# Mutating a nanobody against a LAGLIDADG homing endonuclease

The target is a LAGLIDADG homing endonuclease from Littorina saxatilis.

Target sequence: MFSKFHIGDTPVCHCGIADMTMEHLLQHCPIHQKLRAETWSADTPVQEKIFGTLQSLRCTADFIRSSGVPV

Starting nanobody, numbered sequentially along the chain: QVQLVESGGGLVQAGGSLRLSCAASGRTSSIYATAWFRQAPGKEREFVAAVHSSGRLNYADSVKGRFTISRDNAKNTVFLQMNSLKPEDTAVYYCAAAVIDYPGGRYYPEQYWGQGTQVTVSS

Predicted starting complex, target first:
């Protein structure tokens, strides 16, 4: 049913600077900057968050859950 | 639920070019990122390049300026154009896809990997 939708129910992030995509949430969205900084070091590349070790993937899952963004 | 098939590998002289393809089938509309990794003998698998659903691209420093990742959504295929190849690029190249395919607000990471295609660069 929802295969055409972006992450959450809208195509544009409430931050106003980009569409809501997984890459935007994990790396760029200013709404989640504090949670992001608490979850990863500033040097963590997005590909590690998405394709990293099991530990990295667990961090990513926890971040997404804590962000409150529906998928 | 996603299957990935790599192709386009082979033997090439240093300085040459190859184009790898990663054809995806199954629930491809749930893919939010596709990446290439490579693994040389005796080394850990390493990141090469990624394309995101936003269209944003990422590259490992060792391949910037030489490799280009691109996506043809109509054919559910991701390409890696590899130019100026060096012997150090010799590896098995793997395609990987990150997927969101559960209802509700609960996630955990789900990924699919291809079987790999060999690239050998002779000096």

All structures and binding effects described here are computed predictions rather than measurements.

## 1. I100S, G104L, Y107S

If the starting design acquires I100S, G104L and Y107S, which way does predicted binding move?

Prediction: Downward, most likely. In CDR3, I100 rests against target M22 and V71, and Y107 against target I64 and V71. The small, polar serines surrender nearly all this hydrophobic contact, L104 only grazes target V71, and the binder shifts. The starting design remains the parent.

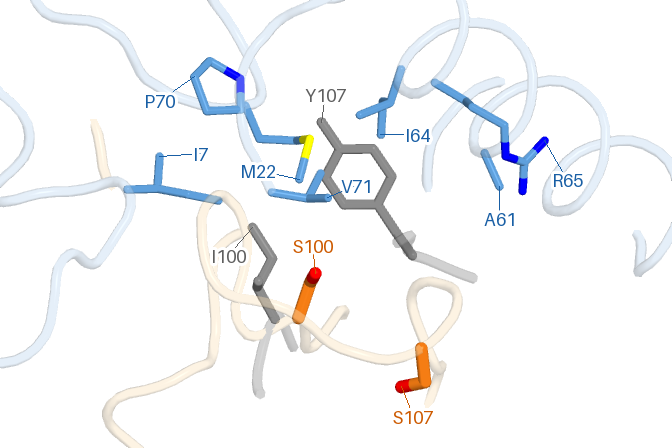
Y107S and I100S near target M22, I64 and V71, with old side chains gray, new ones orange and target residues blue. Dashes in these pictures mark polar contacts in a single prediction; only those that persist from model to model count as bonds in the text.

## 2. I100V, P103Y

Is the I100V, P103Y variant expected to bind less well than the parent?

Prediction: No, better. Valine is smaller but still hydrophobic, and keeps contact with target M22 and V71. Position 103 makes no lasting contact either way. Binder Y107 gains a hydrogen bond to the target V71 backbone, and framework V78 meets target M1, which may explain the gain. Both mutations carry forward.

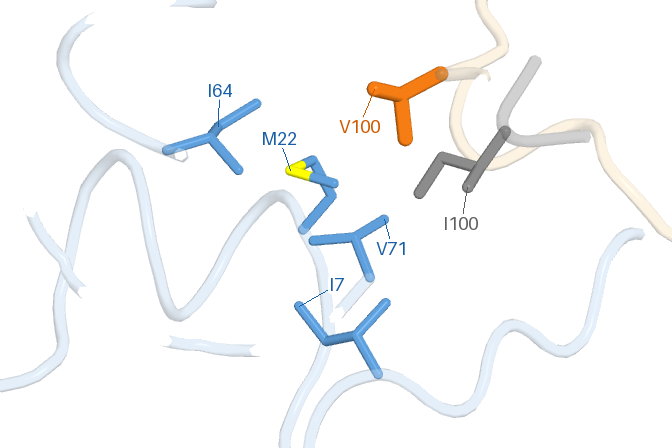
I100V beside target M22, I64 and V71.

## 3. Y32F, S53I, R56A

How do Y32F, S53I and R56A affect the computed favourability of binding?

Prediction: It falls sharply, and no reliable complex emerges. Alanine cannot reproduce R56's salt bridge to target E23 or its hydrogen bond to target H28, a plausible cost. The other mutations alter side chains touching target F5, M22 and I50, and may contribute.

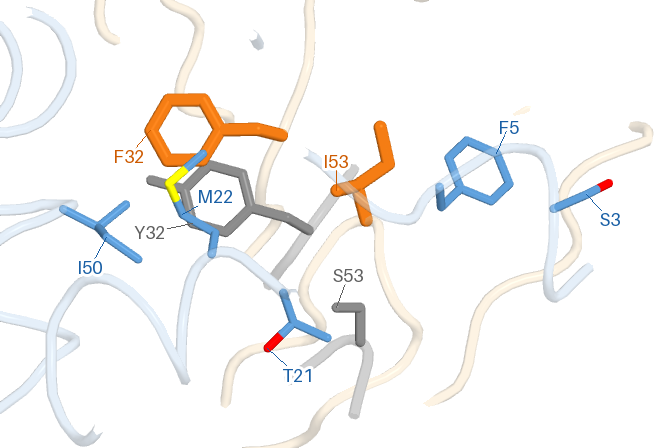
Y32F and S53I near target F5, M22 and I50.

## 4. Y32F, S54P

Do Y32F and S54P leave modelled binding better or worse than the parent's?

Prediction: Far worse, with the binder's placement uncertain. Proline removes the hydroxyl that S54 offers target E23 and constrains the CDR2 backbone. Y32F also removes a hydroxyl, so either mutation could be responsible.

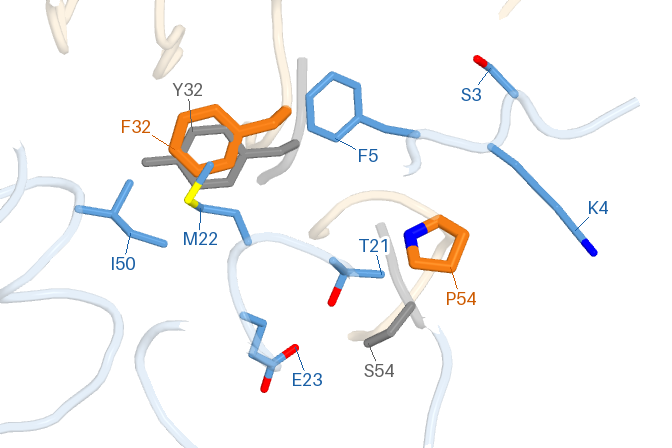
Y32F and S54P near target M22, E23 and I50.

## 5. H52Y, N58Y, A98Y

What is the predicted impact of H52Y, N58Y and A98Y on binding strength?

Prediction: It decreases greatly. In the parent, H52 contacts target E23 and V46, N58 brushes target V46, and A98 sits against target F51. Three tyrosines may overcrowd this surface, though there is no dependable structure to confirm it.

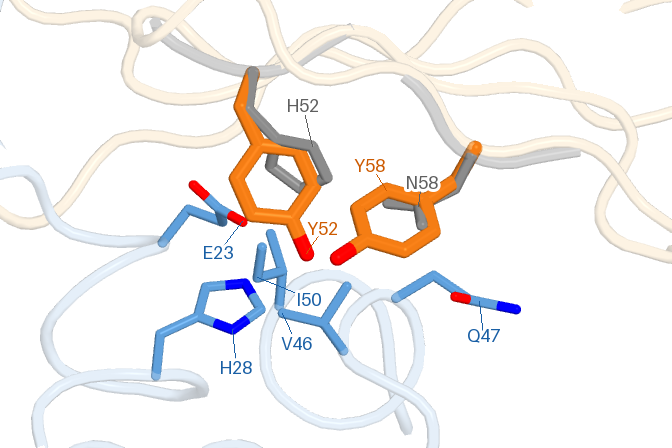
H52Y and N58Y overlaid on the parent's pose, near target E23, V46 and Q47.

## 6. Y32D, H52Y

Suppose the parent acquires Y32D and H52Y: where does predicted binding go?

Prediction: Steeply downward. D32 hydrogen-bonds to the target M22 backbone, but both it and binder A33 lose target I50 as the binder shifts. Y52 retains target E23 and V46, and binder N58 gains a hydrogen bond to target Q47. Trading an aromatic ring for a charge beside hydrophobic residues seems the likelier cost.

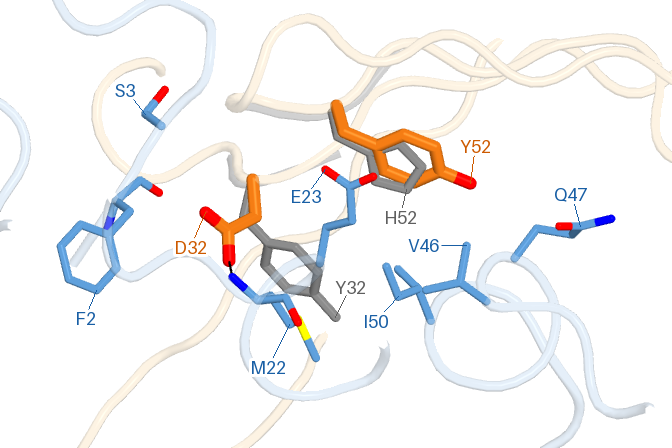
Y32D and H52Y near target M22, E23, V46 and I50.

## 7. Y32D, H52Y, Q111D

Would the Y32D, H52Y, Q111D variant be predicted to bind less well than the parent?

Prediction: Yes, far less well, with no trustworthy arrangement. Q111D fails to rescue the previous pair. Binder Q111 lies against target F51 and L57 and hydrogen-bonds to the target G52 backbone, roles a shorter, charged aspartate probably fills poorly.

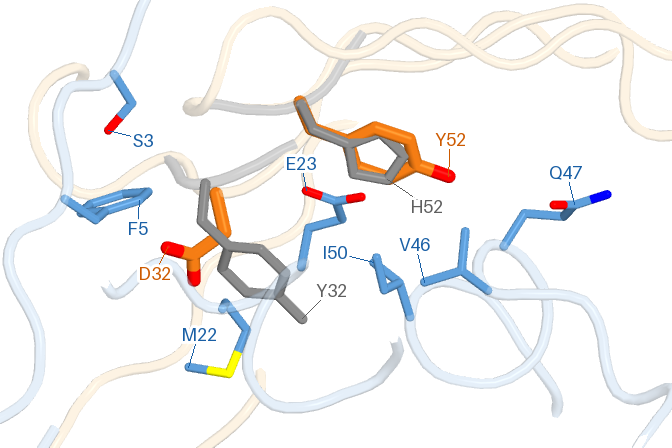
H52Y and Y32D overlaid on the parent's pose, near target M22, E23 and I50.

## 8. Y32V, T34I, Q111R

What happens to the computed favourability of binding with Y32V, T34I and Q111R?

Prediction: It drops substantially. I34 adds contact with target F2, while R111 retains target F51 and L57 and hydrogen-bonds to the nearby backbone. However, binder positions 32 and 33 again lose target I50, suggesting that valine lacks the reach needed here.

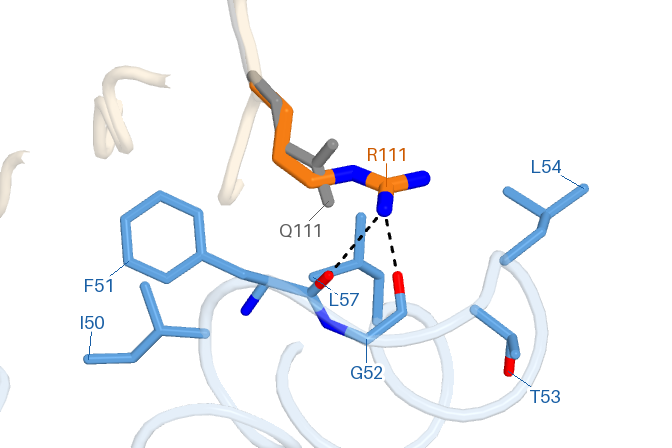
Q111R beside target F51, G52 and L57.

## 9. S30W, Q111L

Is predicted binding better or worse after S30W and Q111L?

Prediction: Much worse, and the binder cannot be placed reliably. Leucine could suit target F51 and L57, but its side chain cannot hydrogen-bond as Q111 does. Binder S30 has no stable contact to lose, although tryptophan's bulk might interfere.

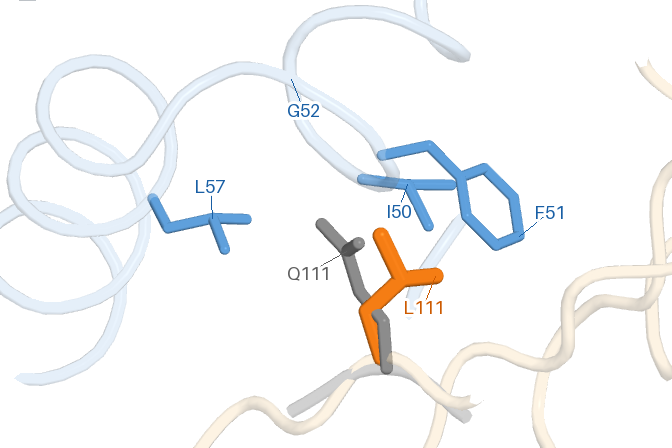
Q111L overlaid on the parent's pose, beside target F51, G52 and L57.

## 10. T28A, S30G, R56K

What do T28A, S30G and R56K do to modelled binding strength?

Prediction: They reduce it greatly. K56 keeps the salt bridge to target E23 and the hydrogen bond to target H28, but no longer packs against that histidine. Target M1 loses binder V78 and gains binder A28, while the G30 backbone bonds to target S3. These modest changes do not explain so large a drop.

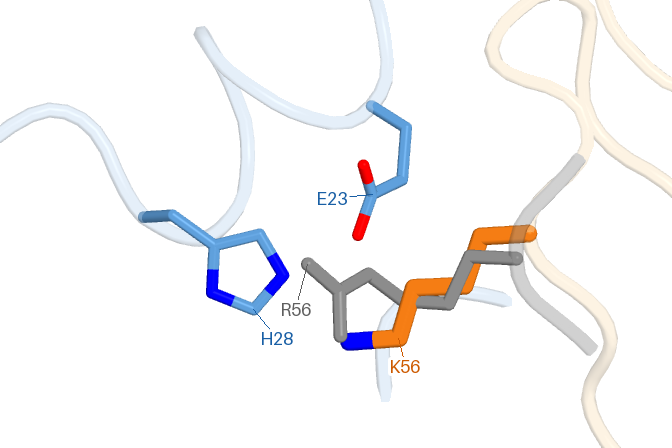
R56K beside target E23 and H28.

## 11. Y32G, Y107F

If the parent takes on Y32G and Y107F, in which direction is binding expected to move?

Prediction: Far downward, leaving no convincing complex. Glycine removes the ring spanning target M22 and I50. Phenylalanine keeps a ring at binder position 107 but lacks the hydroxyl that probably bonds to the backbone of target V69 and V71. Either loss could matter.

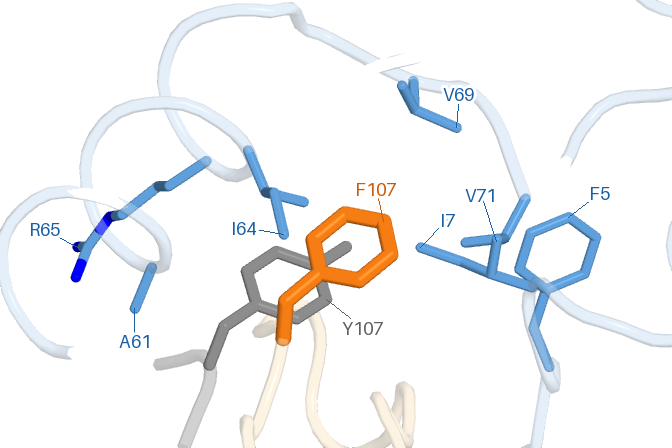
Y107F near target I64, R65, V69 and V71.

## 12. S30R, I31F, Y32R

Is the S30R, I31F, Y32R variant predicted to bind more weakly than the parent?

Prediction: Yes, much more weakly, and its orientation is unresolved. CDR1 gains two positive charges and a bulkier residue where I31 touches target M1. Arginine may be a poor substitute for Y32 against hydrophobic target M22 and I50.

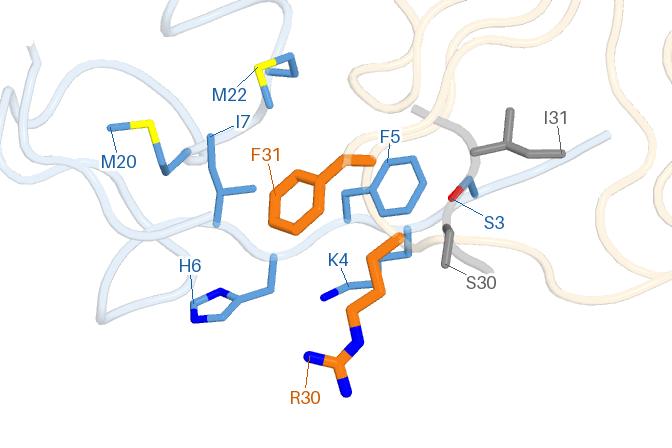
I31F and S30R overlaid on the parent's pose, near target S3, K4 and F5.

## 13. T28K, I31L, N58I

How does the computed favourability of binding respond to T28K, I31L and N58I?

Prediction: It declines steeply, with no credible binding geometry. In the parent, I31 contacts target M1, while T28 and N58 only skim target F2 and V46, respectively. Such light contacts leave the size of the loss unexplained.

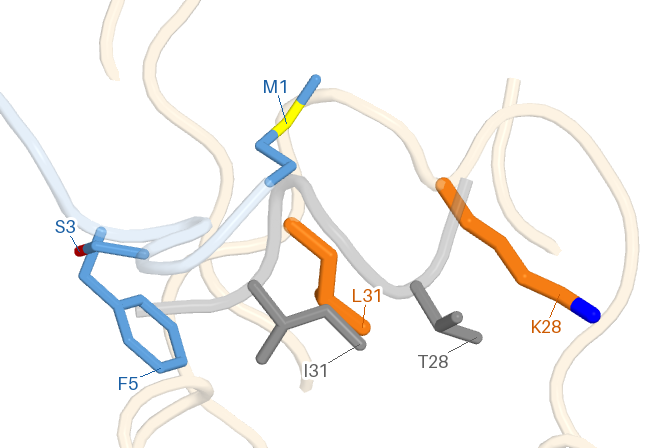
I31L and T28K near target M1, S3 and F5.

## 14. Y32W, Y107M

Do Y32W and Y107M make predicted binding better or worse?

Prediction: Far worse, and the modelled complex is unreliable. Tryptophan may fit poorly in Y32's place against target M22 and I50. Methionine lacks the ring and hydroxyl that Y107 presents to target I64, R65, V69 and V71. Hydrophobic character alone appears insufficient for this pair.

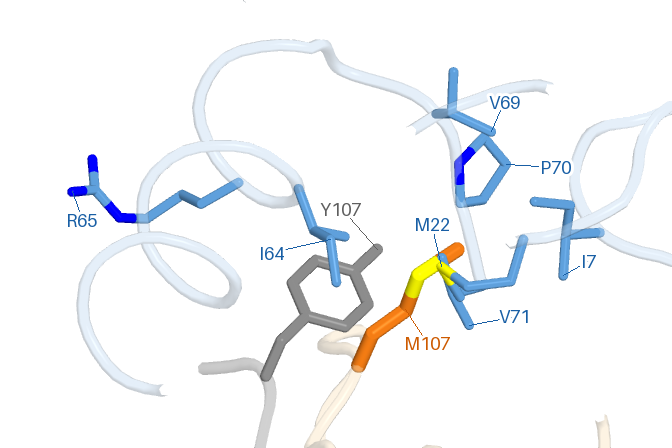
Y107M overlaid on the parent's pose, near target I64, R65 and V71.

## 15. R56K, A96V

What effect are R56K and A96V expected to have on binding strength?

Prediction: It decreases. V96 still touches target F51, and binder S54 gains contact with target T21. K56 stays against target E23 but loses the salt bridge and all contact with target H28. Arginine's broad guanidinium group may engage both residues better than lysine's amine.

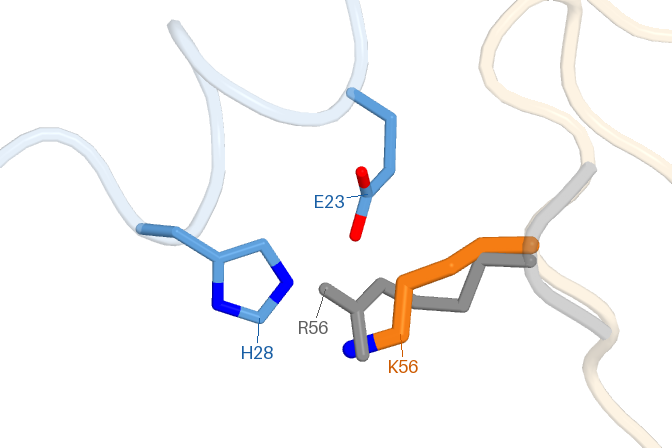
R56K next to target E23 and H28.

## 16. A33G, H52Y, E110T

With A33G, H52Y and E110T added to the parent, which way does predicted binding move?

Prediction: Upward, most likely. Y52 keeps target E23 and V46 and reaches target I50, which G33 relinquishes along with most of its contact with target F51. Binder N58 gains a hydrogen bond to target Q47, and binder Q111 switches its backbone partner from target G52 to I50. Position 110 has no consistent contact either way.

Glycine may make room for the tyrosine, and unlike the earlier H52Y variants, this one keeps both Y32 and A98. No single mutation can be credited, and all three carry forward.

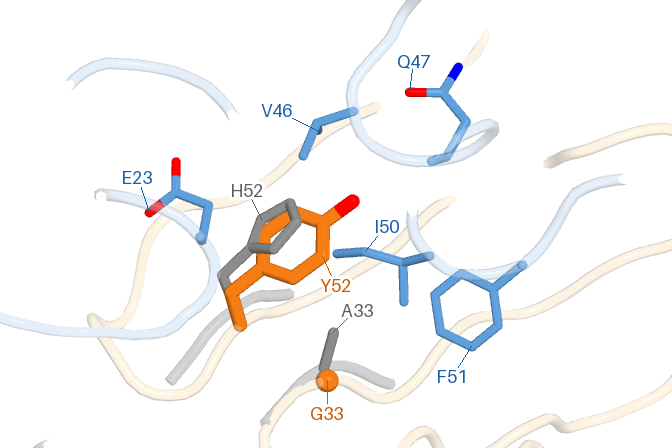
H52Y and A33G near target E23, V46, I50 and F51.

## 17. I31F, Y32F, Q111Y

Would the I31F, Y32F, Q111Y variant be expected to bind less well than the new parent?

Prediction: Yes, far less well, with no dependable placement. In the parent, I31 contacts target F2 and pairs its backbone with target K4, while Q111 bonds to the target I50 backbone. Bulky rings might disrupt either site, and Y32 loses its hydroxyl too.

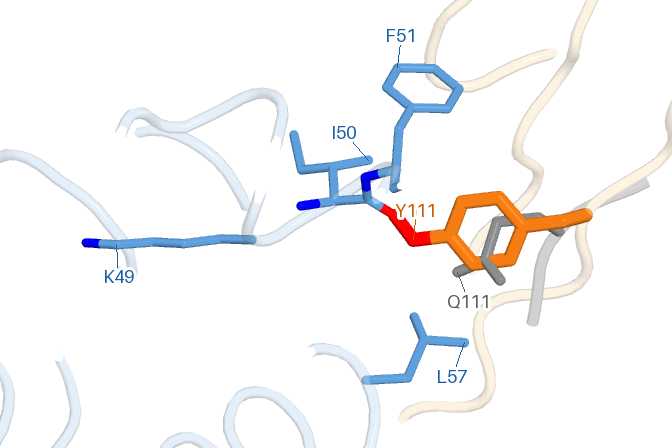
Q111Y near target I50, F51 and L57.

## What this target wants from a binder

The best design is variant 16, carrying A33G, H52Y, I100V, P103Y and E110T. It is predicted to bind far better than the start, with moderate confidence in its interface.

Final sequence: QVQLVESGGGLVQAGGSLRLSCAASGRTSSIYGTAWFRQAPGKEREFVAAVYSSGRLNYADSVKGRFTISRDNAKNTVFLQMNSLKPEDTAVYYCAAAVVDYYGGRYYPTQYWGQGTQVTVSS

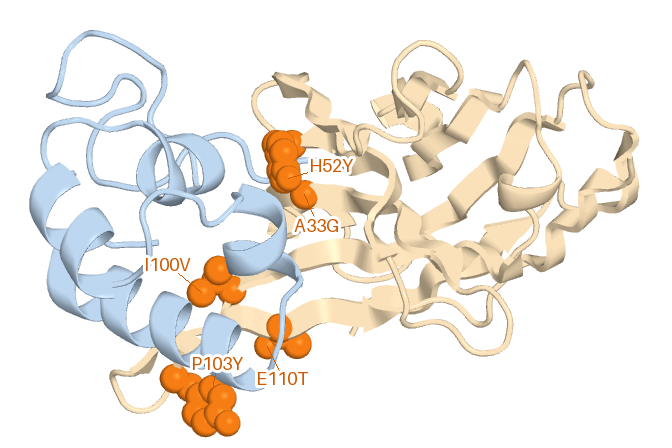
The final complex, with the target pale blue, the binder pale orange and side chains that differ from the start as orange spheres.

The predictions favor covering two hydrophobic patches. Around target I50 and F51, they favor binder tyrosines at 32 and 52, small residues at 33, 35, 96 and 98, and framework F37. Around target M22, I64 and V71, they favor a compact hydrophobic residue at binder position 100 and tyrosine at 107.

The favored polar contacts join binder R56 to target E23 and H28, binder S54 to target E23, binder N58 to target Q47, and binder Q111 to the target I50 backbone. CDR1 also lies along the target's N-terminus, pairing with its backbone at K4.

The predictions argue against replacing binder Y32, R56, Y107 or Q111, even conservatively. Every variant that does so fares worse, although each carries other mutations, so the importance of any one position remains an inference.